# A nanobody against a bacterial DUF4325 domain

A methionine projects from a helix of the target, a bacterial DUF4325 domain-containing protein, with acidic residues further along the helix and a β-strand alongside. This was the site addressed by a nanobody, edited trial by trial. All structures were computed, and each outcome came from evaluating a predicted interface, not from measurement.

Target sequence: MTFFALKEFGSVLTGREYGKTIYGTLAEKLVHPAGLDFEGVESMGSSFGDEIVIPIARDQGNKIVVRNANQVITSCLMDIAEENQISIEIELRH

Starting nanobody: QVQLQESGGGLVQAGGSLRLSCAASGNIRSIRWIGWYRQAPGKEREFVAAILRSGILMYADSVKGRFTISRDNAKNTVYLQMNSLKPEDTAVYYCASGGPEYWGQGTQVTVSS

Co-folded model of the target and the binder:
């Protein structure tokens, strides 16, 4: 499983258009199953998260693994999962 | 306004089991998920498990296969069944909800070797 480090795009990840741009960058490199690494990311907006998480999960059976998500990020991910019927597995740092 | 009340914490030997309960009251129709976080001394609060309104279950990798989250809608209560407990599971366990966010006051779980 390949994990993509989101800290390369900032520690505060917001905005739908930014999410679309980042997904476009990742899509050319995606090998499923893919996961997301939130190390160094302090917050994420739901619009940004929608544009990254949903299309990746849809292409791998409505499932995605994420690692290093703090509480703010985890809460955002749960909202996305509920609204879009996606299963998200949270890998803890240690 | 939502109130979350945890119960079921305590002292248990390694390998043992505990069942935590989180009773929700108030305007609970707006809640999108209910779950559990834990915080050990000197560590950051970490995710444990959640049940989404849709029924989807989410688990941290460290507890998957040992802990089971469930819901009794008639009682507005979420349960965390904790099996095969390890000393590393020692923490204050908090019930939490999202959309909107509310927190319980926490219940201590201590696993002795």
């Amino acid at each position: 499983m390949t994990f993509f480090a989101l800290k390369e795009f900032g520690s505060v990840l917001t905005g739908r258009e930014y999410g679309k741009t980042i997904y476009g960058t990742l899509a050319e490199k995606l090998v499923h199953p893919a996961g997301l690494d939130f190390e160094g990311v302090e917050s994420m907006g739901s619009s940004f998260g929608d544009e990254i998480v949903i299309p990746i999960a849809r292409d791998q059976g409505n499932k995605i693994v994420v690692r290093n998500a703090n509480q703010v990020i985890t809460s955002c991910l749960m909202d996305i999962a509920e609204e879009n019927q996606i299963s998200i597995e949270i890998e803890l740092r240690h | 306004q939502v109130q979350l009340q945890e119960s079921g914490g305590g002292l248990v030997q390694a390998g043992g089991s505990l069942r935590l309960s989180c009773a929700a009251s108030g305007n609970i129709r707006s809640i999108r998920w209910i779950g559990w976080y834990r915080q050990a001394p000197g560590k950051e609060r970490e995710f444990v498990a959640a049940i989404l309104r849709s029924g989807i279950l989410m688990y941290a990798d460290s507890v998957k296969g040992r802990f089971t989250i469930s819901r009794d809608n008639a009682k507005n209560t979420v349960y965390l069944q904790m099996n095969s407990l390890k000393p590393e599971d020692t923490a204050v366990y908090y019930c939490a909800s999202g959309g909107p966010e509310y927190w319980g006051q926490g219940t201590q779980v201590t696993v002795s070797s």

Numbering runs sequentially along each chain, not by an antibody scheme.

At the start, the binder's Trp33, Tyr37, Phe47, Leu52 and Met58 surrounded that methionine, the target's Met78. The binder's Arg32, Arg53 and Ser54 met the helix's Glu82 and Glu83, while its framework residues Asp61 and Lys64 engaged the target's strand.

## Trial 1: L52V+S54E

L52V+S54E scored far below the starting design, and the model could not place the variant reliably. In CDR2, Leu52 had rested on the target's Met78, Ala81 and Glu82, and Ser54 had hydrogen-bonded to Glu82. Valine has less reach, and glutamate brings negative charge toward an acid; either could have been responsible.

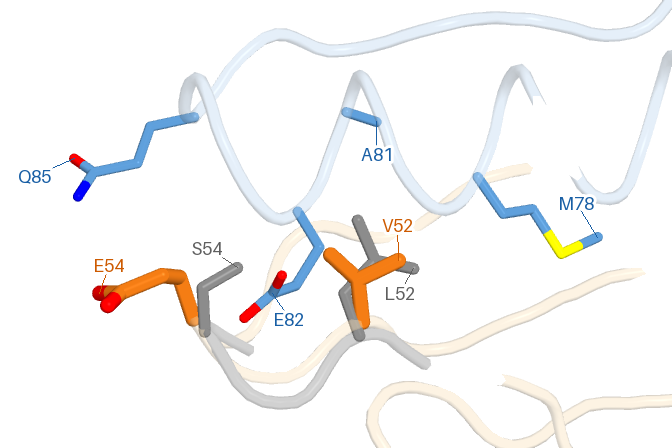
L52V+S54E near the target's Met78, Ala81, Glu82 and Gln85, with old side chains gray, new ones orange and target residues blue. Here and below, any dashes link polar atoms that lie close in one sampled model; only those that persist from model to model count as bonds in the text.

## Trial 2: W33H+R53K

With W33H+R53K, predicted affinity fell sharply and no dependable pose emerged. Trp33 in CDR1 had covered the target's Ser75 and Met78 and hydrogen-bonded to Asp79, while Arg53 had formed a salt bridge with Glu82. Lysine keeps the charge, but histidine offers much less surface than tryptophan, a plausible though unisolated cause.

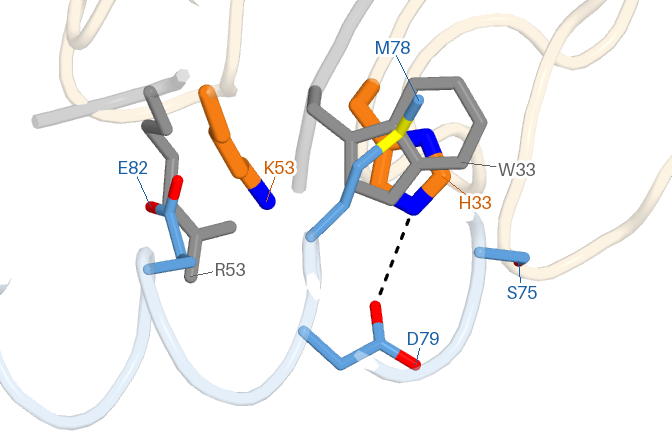
W33H+R53K beside the target's Ser75, Met78, Asp79 and Glu82.

## Trial 3: W33N+M58R

W33N+M58R was predicted to be very harmful, leaving the binding mode uncertain. Met58 in CDR2 had lain against the target's Met78, Ile88 and Ile90. Burying arginine among such nonpolar groups is usually costly, and asparagine at 33 also removed the large ring from the helix.

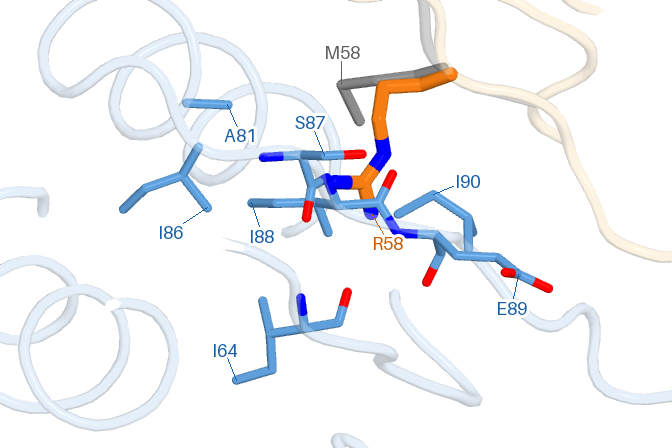
M58R laid onto the earlier design's pose, near the target's Ala81, Ile88 and Ile90.

## Trial 4: I56L

I56L came out behind in the prediction, without a trustworthy pose. Ile56 in CDR2 had leaned on the target's Gln85. Leucine is the same size but branches further from the backbone, so shape may have mattered, although that contact alone does not explain the loss.

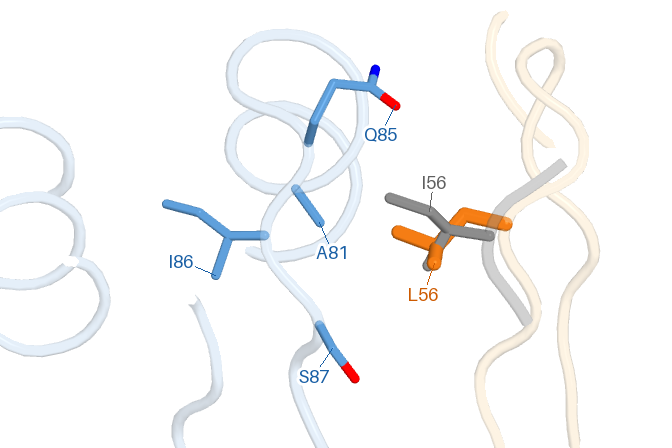
I56L beside the target's Ala81, Gln85, Ile86 and Ser87.

## Trial 5: W33F+R53E+S54A

By the model, W33F+R53E+S54A was much less likely to bind, and its placement was unresolved. Phenylalanine cannot supply tryptophan's hydrogen bond to the target's Asp79. Facing the target's Glu82, glutamate reversed a complementary charge and alanine removed a hydroxyl. These costs could not be separated.

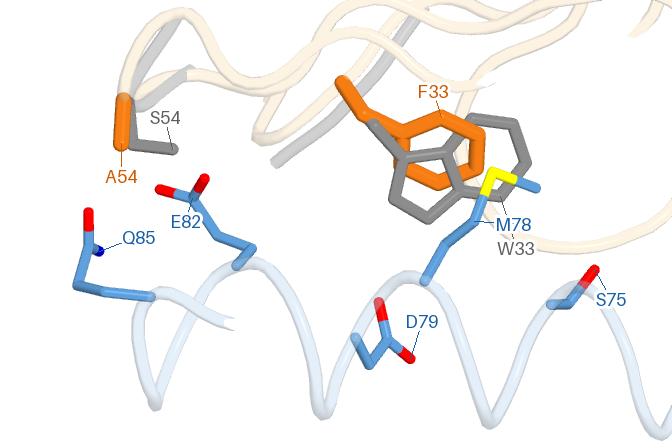
W33F and S54A laid onto the earlier design's pose, near the target's Met78, Asp79 and Glu82.

## Trial 6: R32K+S54R

R32K+S54R was predicted to be helpful and became the best design so far. Lys32 in CDR1 kept arginine's salt bridge to the target's Glu83 and also lay against Asp79 and Glu82. Arg54 reached the target's Gln85, hydrogen-bonded to the backbone of Glu82 and formed a salt bridge with its side chain, as the binder's Arg53 lost its own.

Elsewhere, the binder's Tyr37 gained a hydrogen bond to the target's Ser75, and the binder's Glu44 paired with the target's Arg93. Long, positive side chains seemed to suit the acidic helix, though neither edit was tested alone.

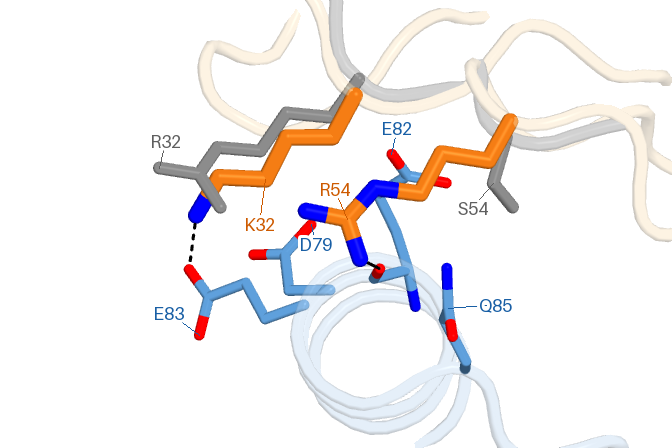
R32K+S54R with the target's Asp79, Glu82, Glu83 and Gln85.

## Trial 7: G99R

G99R scored below the best design so far. Gly99 in CDR3 had only grazed the target's Asp79, whereas arginine formed a salt bridge with it and reached Ser75. However, the binder's Lys32 lost its packing against Asp79 and Glu83, and Tyr37 lost its hydrogen bond to Ser75. The new ion pair may not have repaid these disturbances.

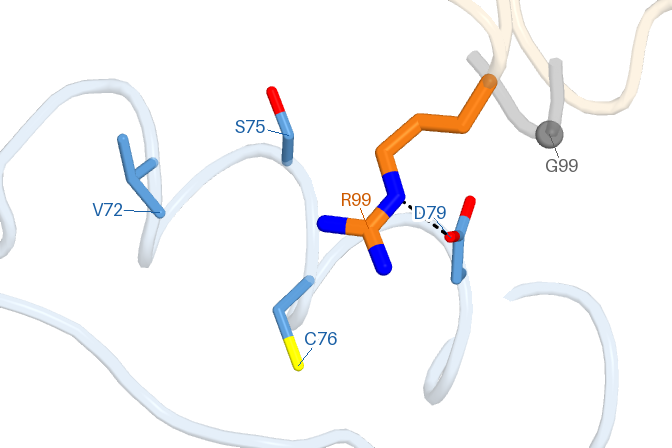
G99R near the target's Val72, Ser75, Cys76 and Asp79.

## Trial 8: M58I+G99R+E101S

Predicted affinity rose with M58I+G99R+E101S, and all three edits were carried forward. Ile58 preserved methionine's contacts with the target's Met78, Ile88 and Ile90. Arg99 rested against the target's Asp79, while Ser101 in CDR3 gave up glutamate's marginal contact with Gln71. The binder's Tyr37 moved off Met78 and hydrogen-bonded to the target's Thr74 and the backbone of Ser75.

Since G99R alone had been unfavorable, the gain presumably needed one or both of its partners. Isoleucine is less flexible than methionine, and serine removed a negative charge near an acidic surface.

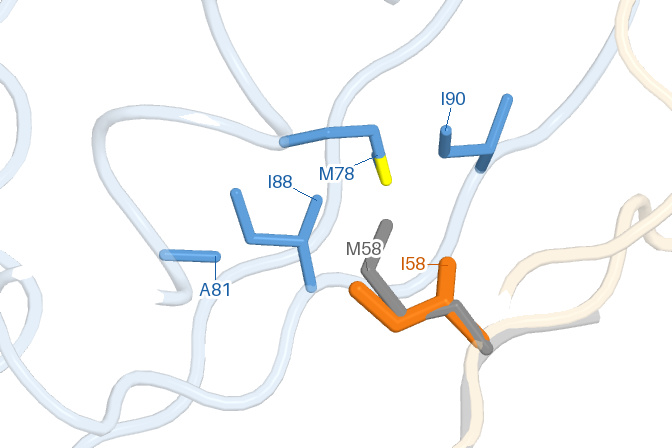
M58I against the target's Met78, Ala81, Ile88 and Ile90.

## Trial 9: L52H

L52H came out far behind in the prediction, with no settled pose. This single edit showed how sensitive position 52 was. Leucine had fitted against the target's Met78, Ala81 and Glu82, and a flat, polar ring probably matched that largely nonpolar spot poorly.

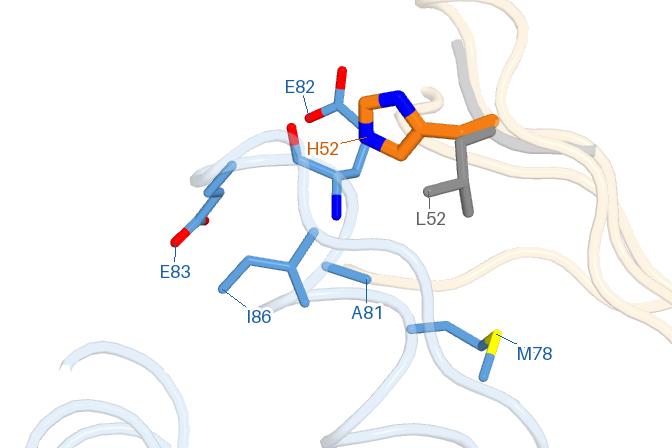
L52H laid onto the earlier design's pose, near the target's Met78, Ala81 and Glu82.

## Trial 10: I58L+R99Y

The model made I58L+R99Y much less likely to bind and could not position it with confidence. Leucine changed the branching of the side chain facing the target's Met78, Ile88 and Ile90, while tyrosine replaced a positive charge beside Asp79 with a bulky ring. Either change might account for the loss.

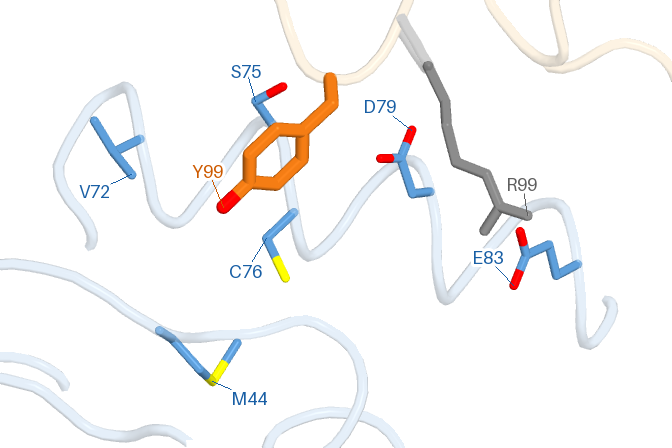
R99Y laid onto the earlier design's pose, near the target's Ser75, Cys76 and Asp79.

## Trial 11: R53S

R53S was predicted to be harmless, scoring about level with the best design so far, which kept its arginine. Arg53 had been resting against the target's Glu82, and serine hydrogen-bonded to it instead. With Arg54 supplying the salt bridge, a charge at 53 appeared dispensable.

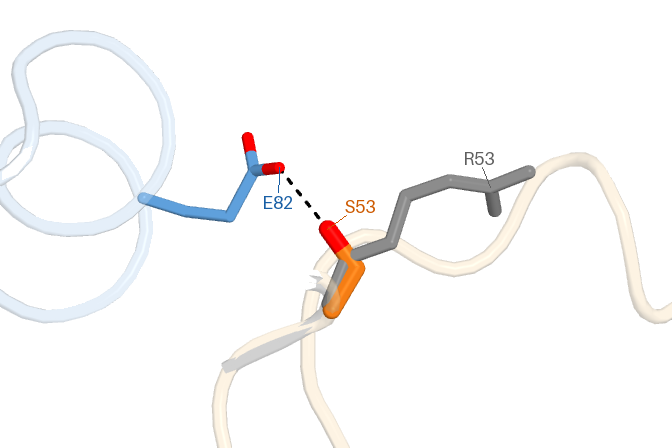
R53S beside the target's Glu82.

## Trial 12: L52K+Y59F

Predicted affinity dropped steeply for L52K+Y59F, and its pose was unreliable. Tyr59 in CDR2 had only brushed the target's Ile90, whereas Leu52 had sat on Met78, Ala81 and Glu82. Lysine was the likelier culprit: despite the nearby acid, it brought charge to a spot where valine and histidine had also accompanied losses.

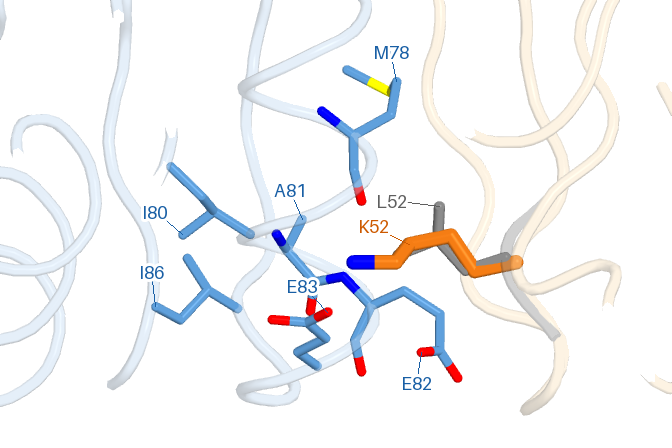
L52K laid onto the earlier design's pose, near the target's Met78, Ala81 and Glu82.

## Trial 13: R54K+I58L+Y59W

R54K+I58L+Y59W scored far below the best design so far and yielded no credible complex. Lysine kept the charge at 54 but has less capacity than arginine to bond with both the side chain and backbone of the target's Glu82. Leucine again altered the packing at 58, and tryptophan added bulk near the target's Ile90. No edit could be singled out.

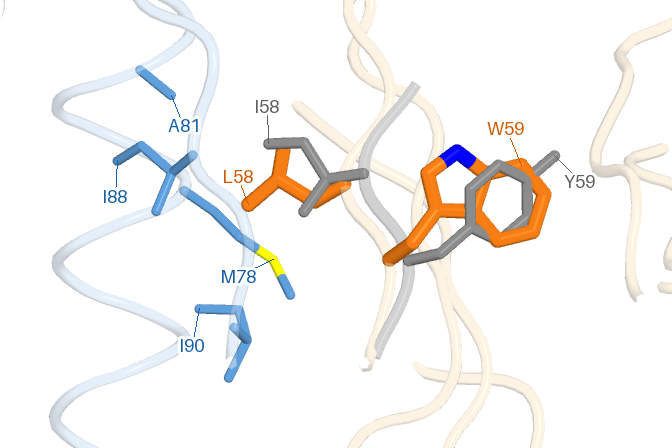
I58L and Y59W near the target's Met78, Ala81, Ile88 and Ile90.

## Trial 14: R53P+R54Q

R53P+R54Q was predicted to be strongly harmful, with the docking left in doubt. Glutamine cannot reproduce Arg54's salt bridge to the target's Glu82. Serine had been tolerated at 53, but proline lacks a backbone amide hydrogen and may have distorted the loop.

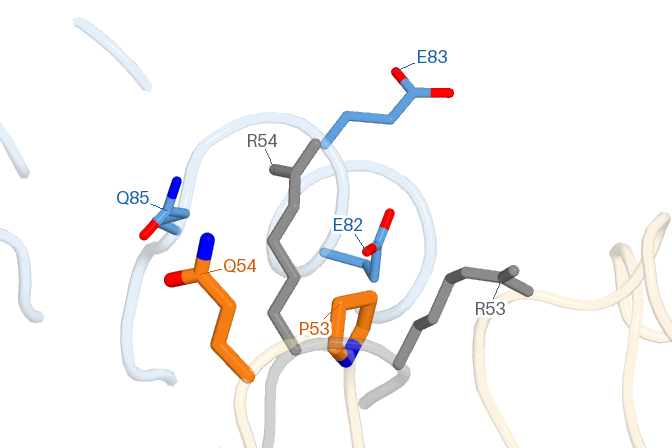
R53P+R54Q laid onto the earlier design's pose, near the target's Glu82, Glu83 and Gln85.

## Trial 15: L52A+R54W+R99Q

In the prediction, L52A+R54W+R99Q fell far behind and found no convincing pose. Alanine removed most of the side chain lying on the target's Met78 and Ala81, and the other edits removed positive charges facing Glu82 and Asp79. Packing and electrostatics probably both suffered.

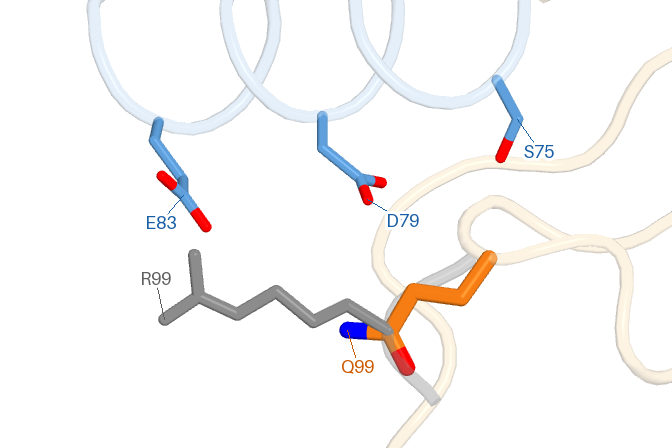
R99Q near the target's Ser75, Asp79 and Glu83.

## Trial 16: R54F+I58V

R54F+I58V was far less likely to bind, by the model, which could not settle on an orientation. Phenylalanine offers neither charge nor side-chain hydrogen bonds to the target's Glu82. Valine keeps isoleucine's branching but is a carbon smaller, and may have left a gap against the target's Ile88 and Ile90.

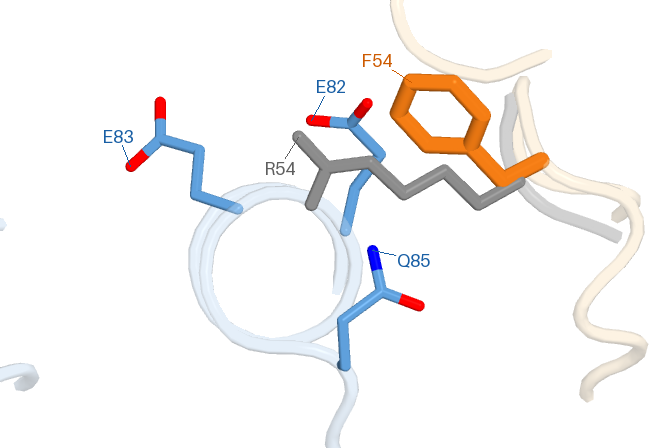
R54F near the target's Glu82, Glu83 and Gln85.

## Trial 17: W33V+R53H+R54H

W33V+R53H+R54H brought a large fall in predicted affinity and an uncertain pose. Valine could neither span the target's Ser75 and Met78 nor hydrogen-bond to Asp79 as tryptophan had. Histidines, shorter than arginines and mostly neutral, were probably weaker partners for the target's Glu82.

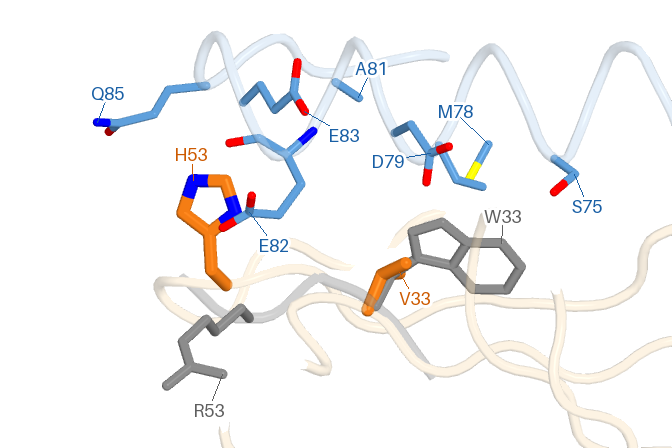
W33V and R53H laid onto the earlier design's pose, near the target's Ser75, Met78, Asp79 and Glu82.

## Trial 18: P100L

P100L came out ahead in the prediction and became the best design so far. Pro100 in CDR3 had made no lasting contact, whereas leucine lay against the target's Gln71 and Ser75. The binder's Lys32 regained its packing on Asp79, although its Trp103 left Gln71 and its Tyr37 lost some contact with Thr74 and Ser75. Leucine's reach, perhaps with a less constrained loop, apparently outweighed those losses.

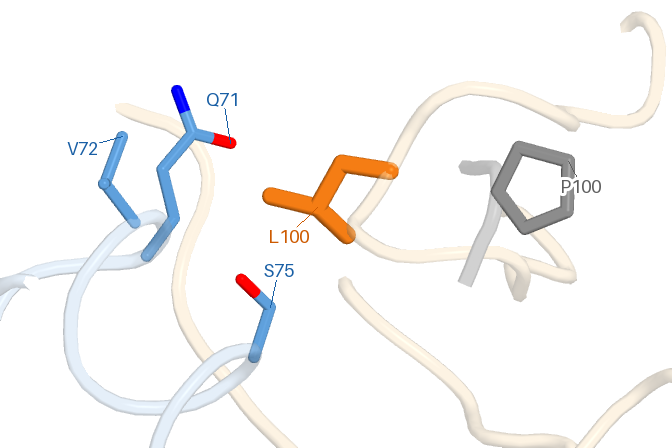
P100L near the target's Gln71, Val72 and Ser75, with the old binder laid onto the new pose.

## Trial 19: Y59H+L100F

Y59H+L100F scored far below the best design so far. His59, like tyrosine, scarcely met the target's Ile90, but Phe100 failed to keep leucine's contacts with Gln71 and Ser75. The binder's Trp103 returned to Gln71, while Lys32 lost its packing and Arg99 its salt bridge with the target's Asp79. This suggested that the ring fitted CDR3 poorly, though an effect of Y59H could not be excluded.

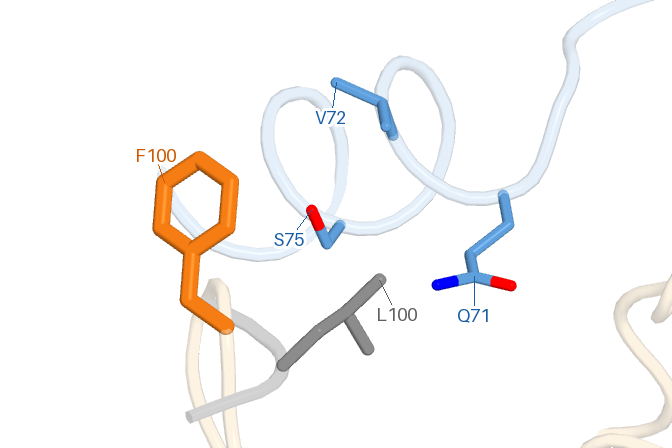
L100F near the target's Gln71, Val72 and Ser75.

## What the predictions favor

The best design overall came from trial 18 and carried R32K+S54R+M58I+G99R+P100L+E101S. It scored far above the start, with a confidently modelled interface.

Final nanobody: QVQLQESGGGLVQAGGSLRLSCAASGNIRSIKWIGWYRQAPGKEREFVAAILRRGILIYADSVKGRFTISRDNAKNTVYLQMNSLKPEDTAVYYCASGRLSYWGQGTQVTVSS

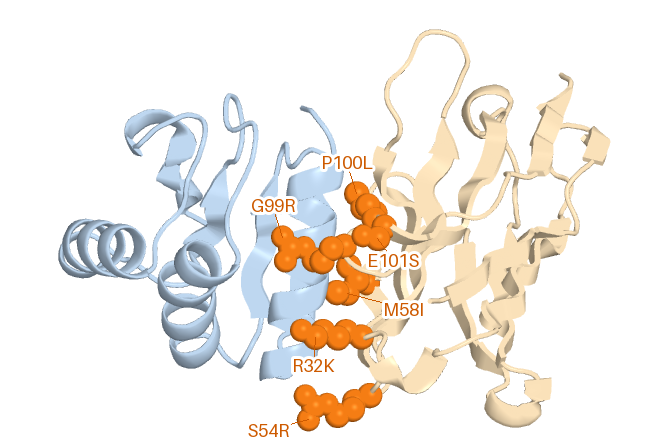
The final complex, with the target pale blue, the binder pale orange and side chains that differ from the start as orange spheres.

The predictions favored close nonpolar packing over the target's Met78, Ile88 and Ile90, supplied by the binder's Trp33, Phe47, Ala50, Leu52 and Ile58. Shape seemed to matter as much as hydrophobicity: leucine suited positions 52 and 100, while isoleucine did better at 56. Every variant replacing Trp33 lost ground, although each carried other edits.

Along the acidic helix, they favored long, positive binder side chains: Lys32 for the target's Glu83, Arg54 for Glu82 and, only alongside its companion edits, Arg99 for Asp79. Position 53 also accepted serine. On the target's strand, Ile90 kept a backbone hydrogen bond with the binder's Asp61, and Glu89 a salt bridge with Lys64; neither was tested by an edit.

Changes to avoid, going mostly by combined edits, were smaller side chains at 33, small, polar or charged ones at 52, arginine, leucine or valine at 58, acids facing the target's Glu82, loss of Arg54, and phenylalanine at 100.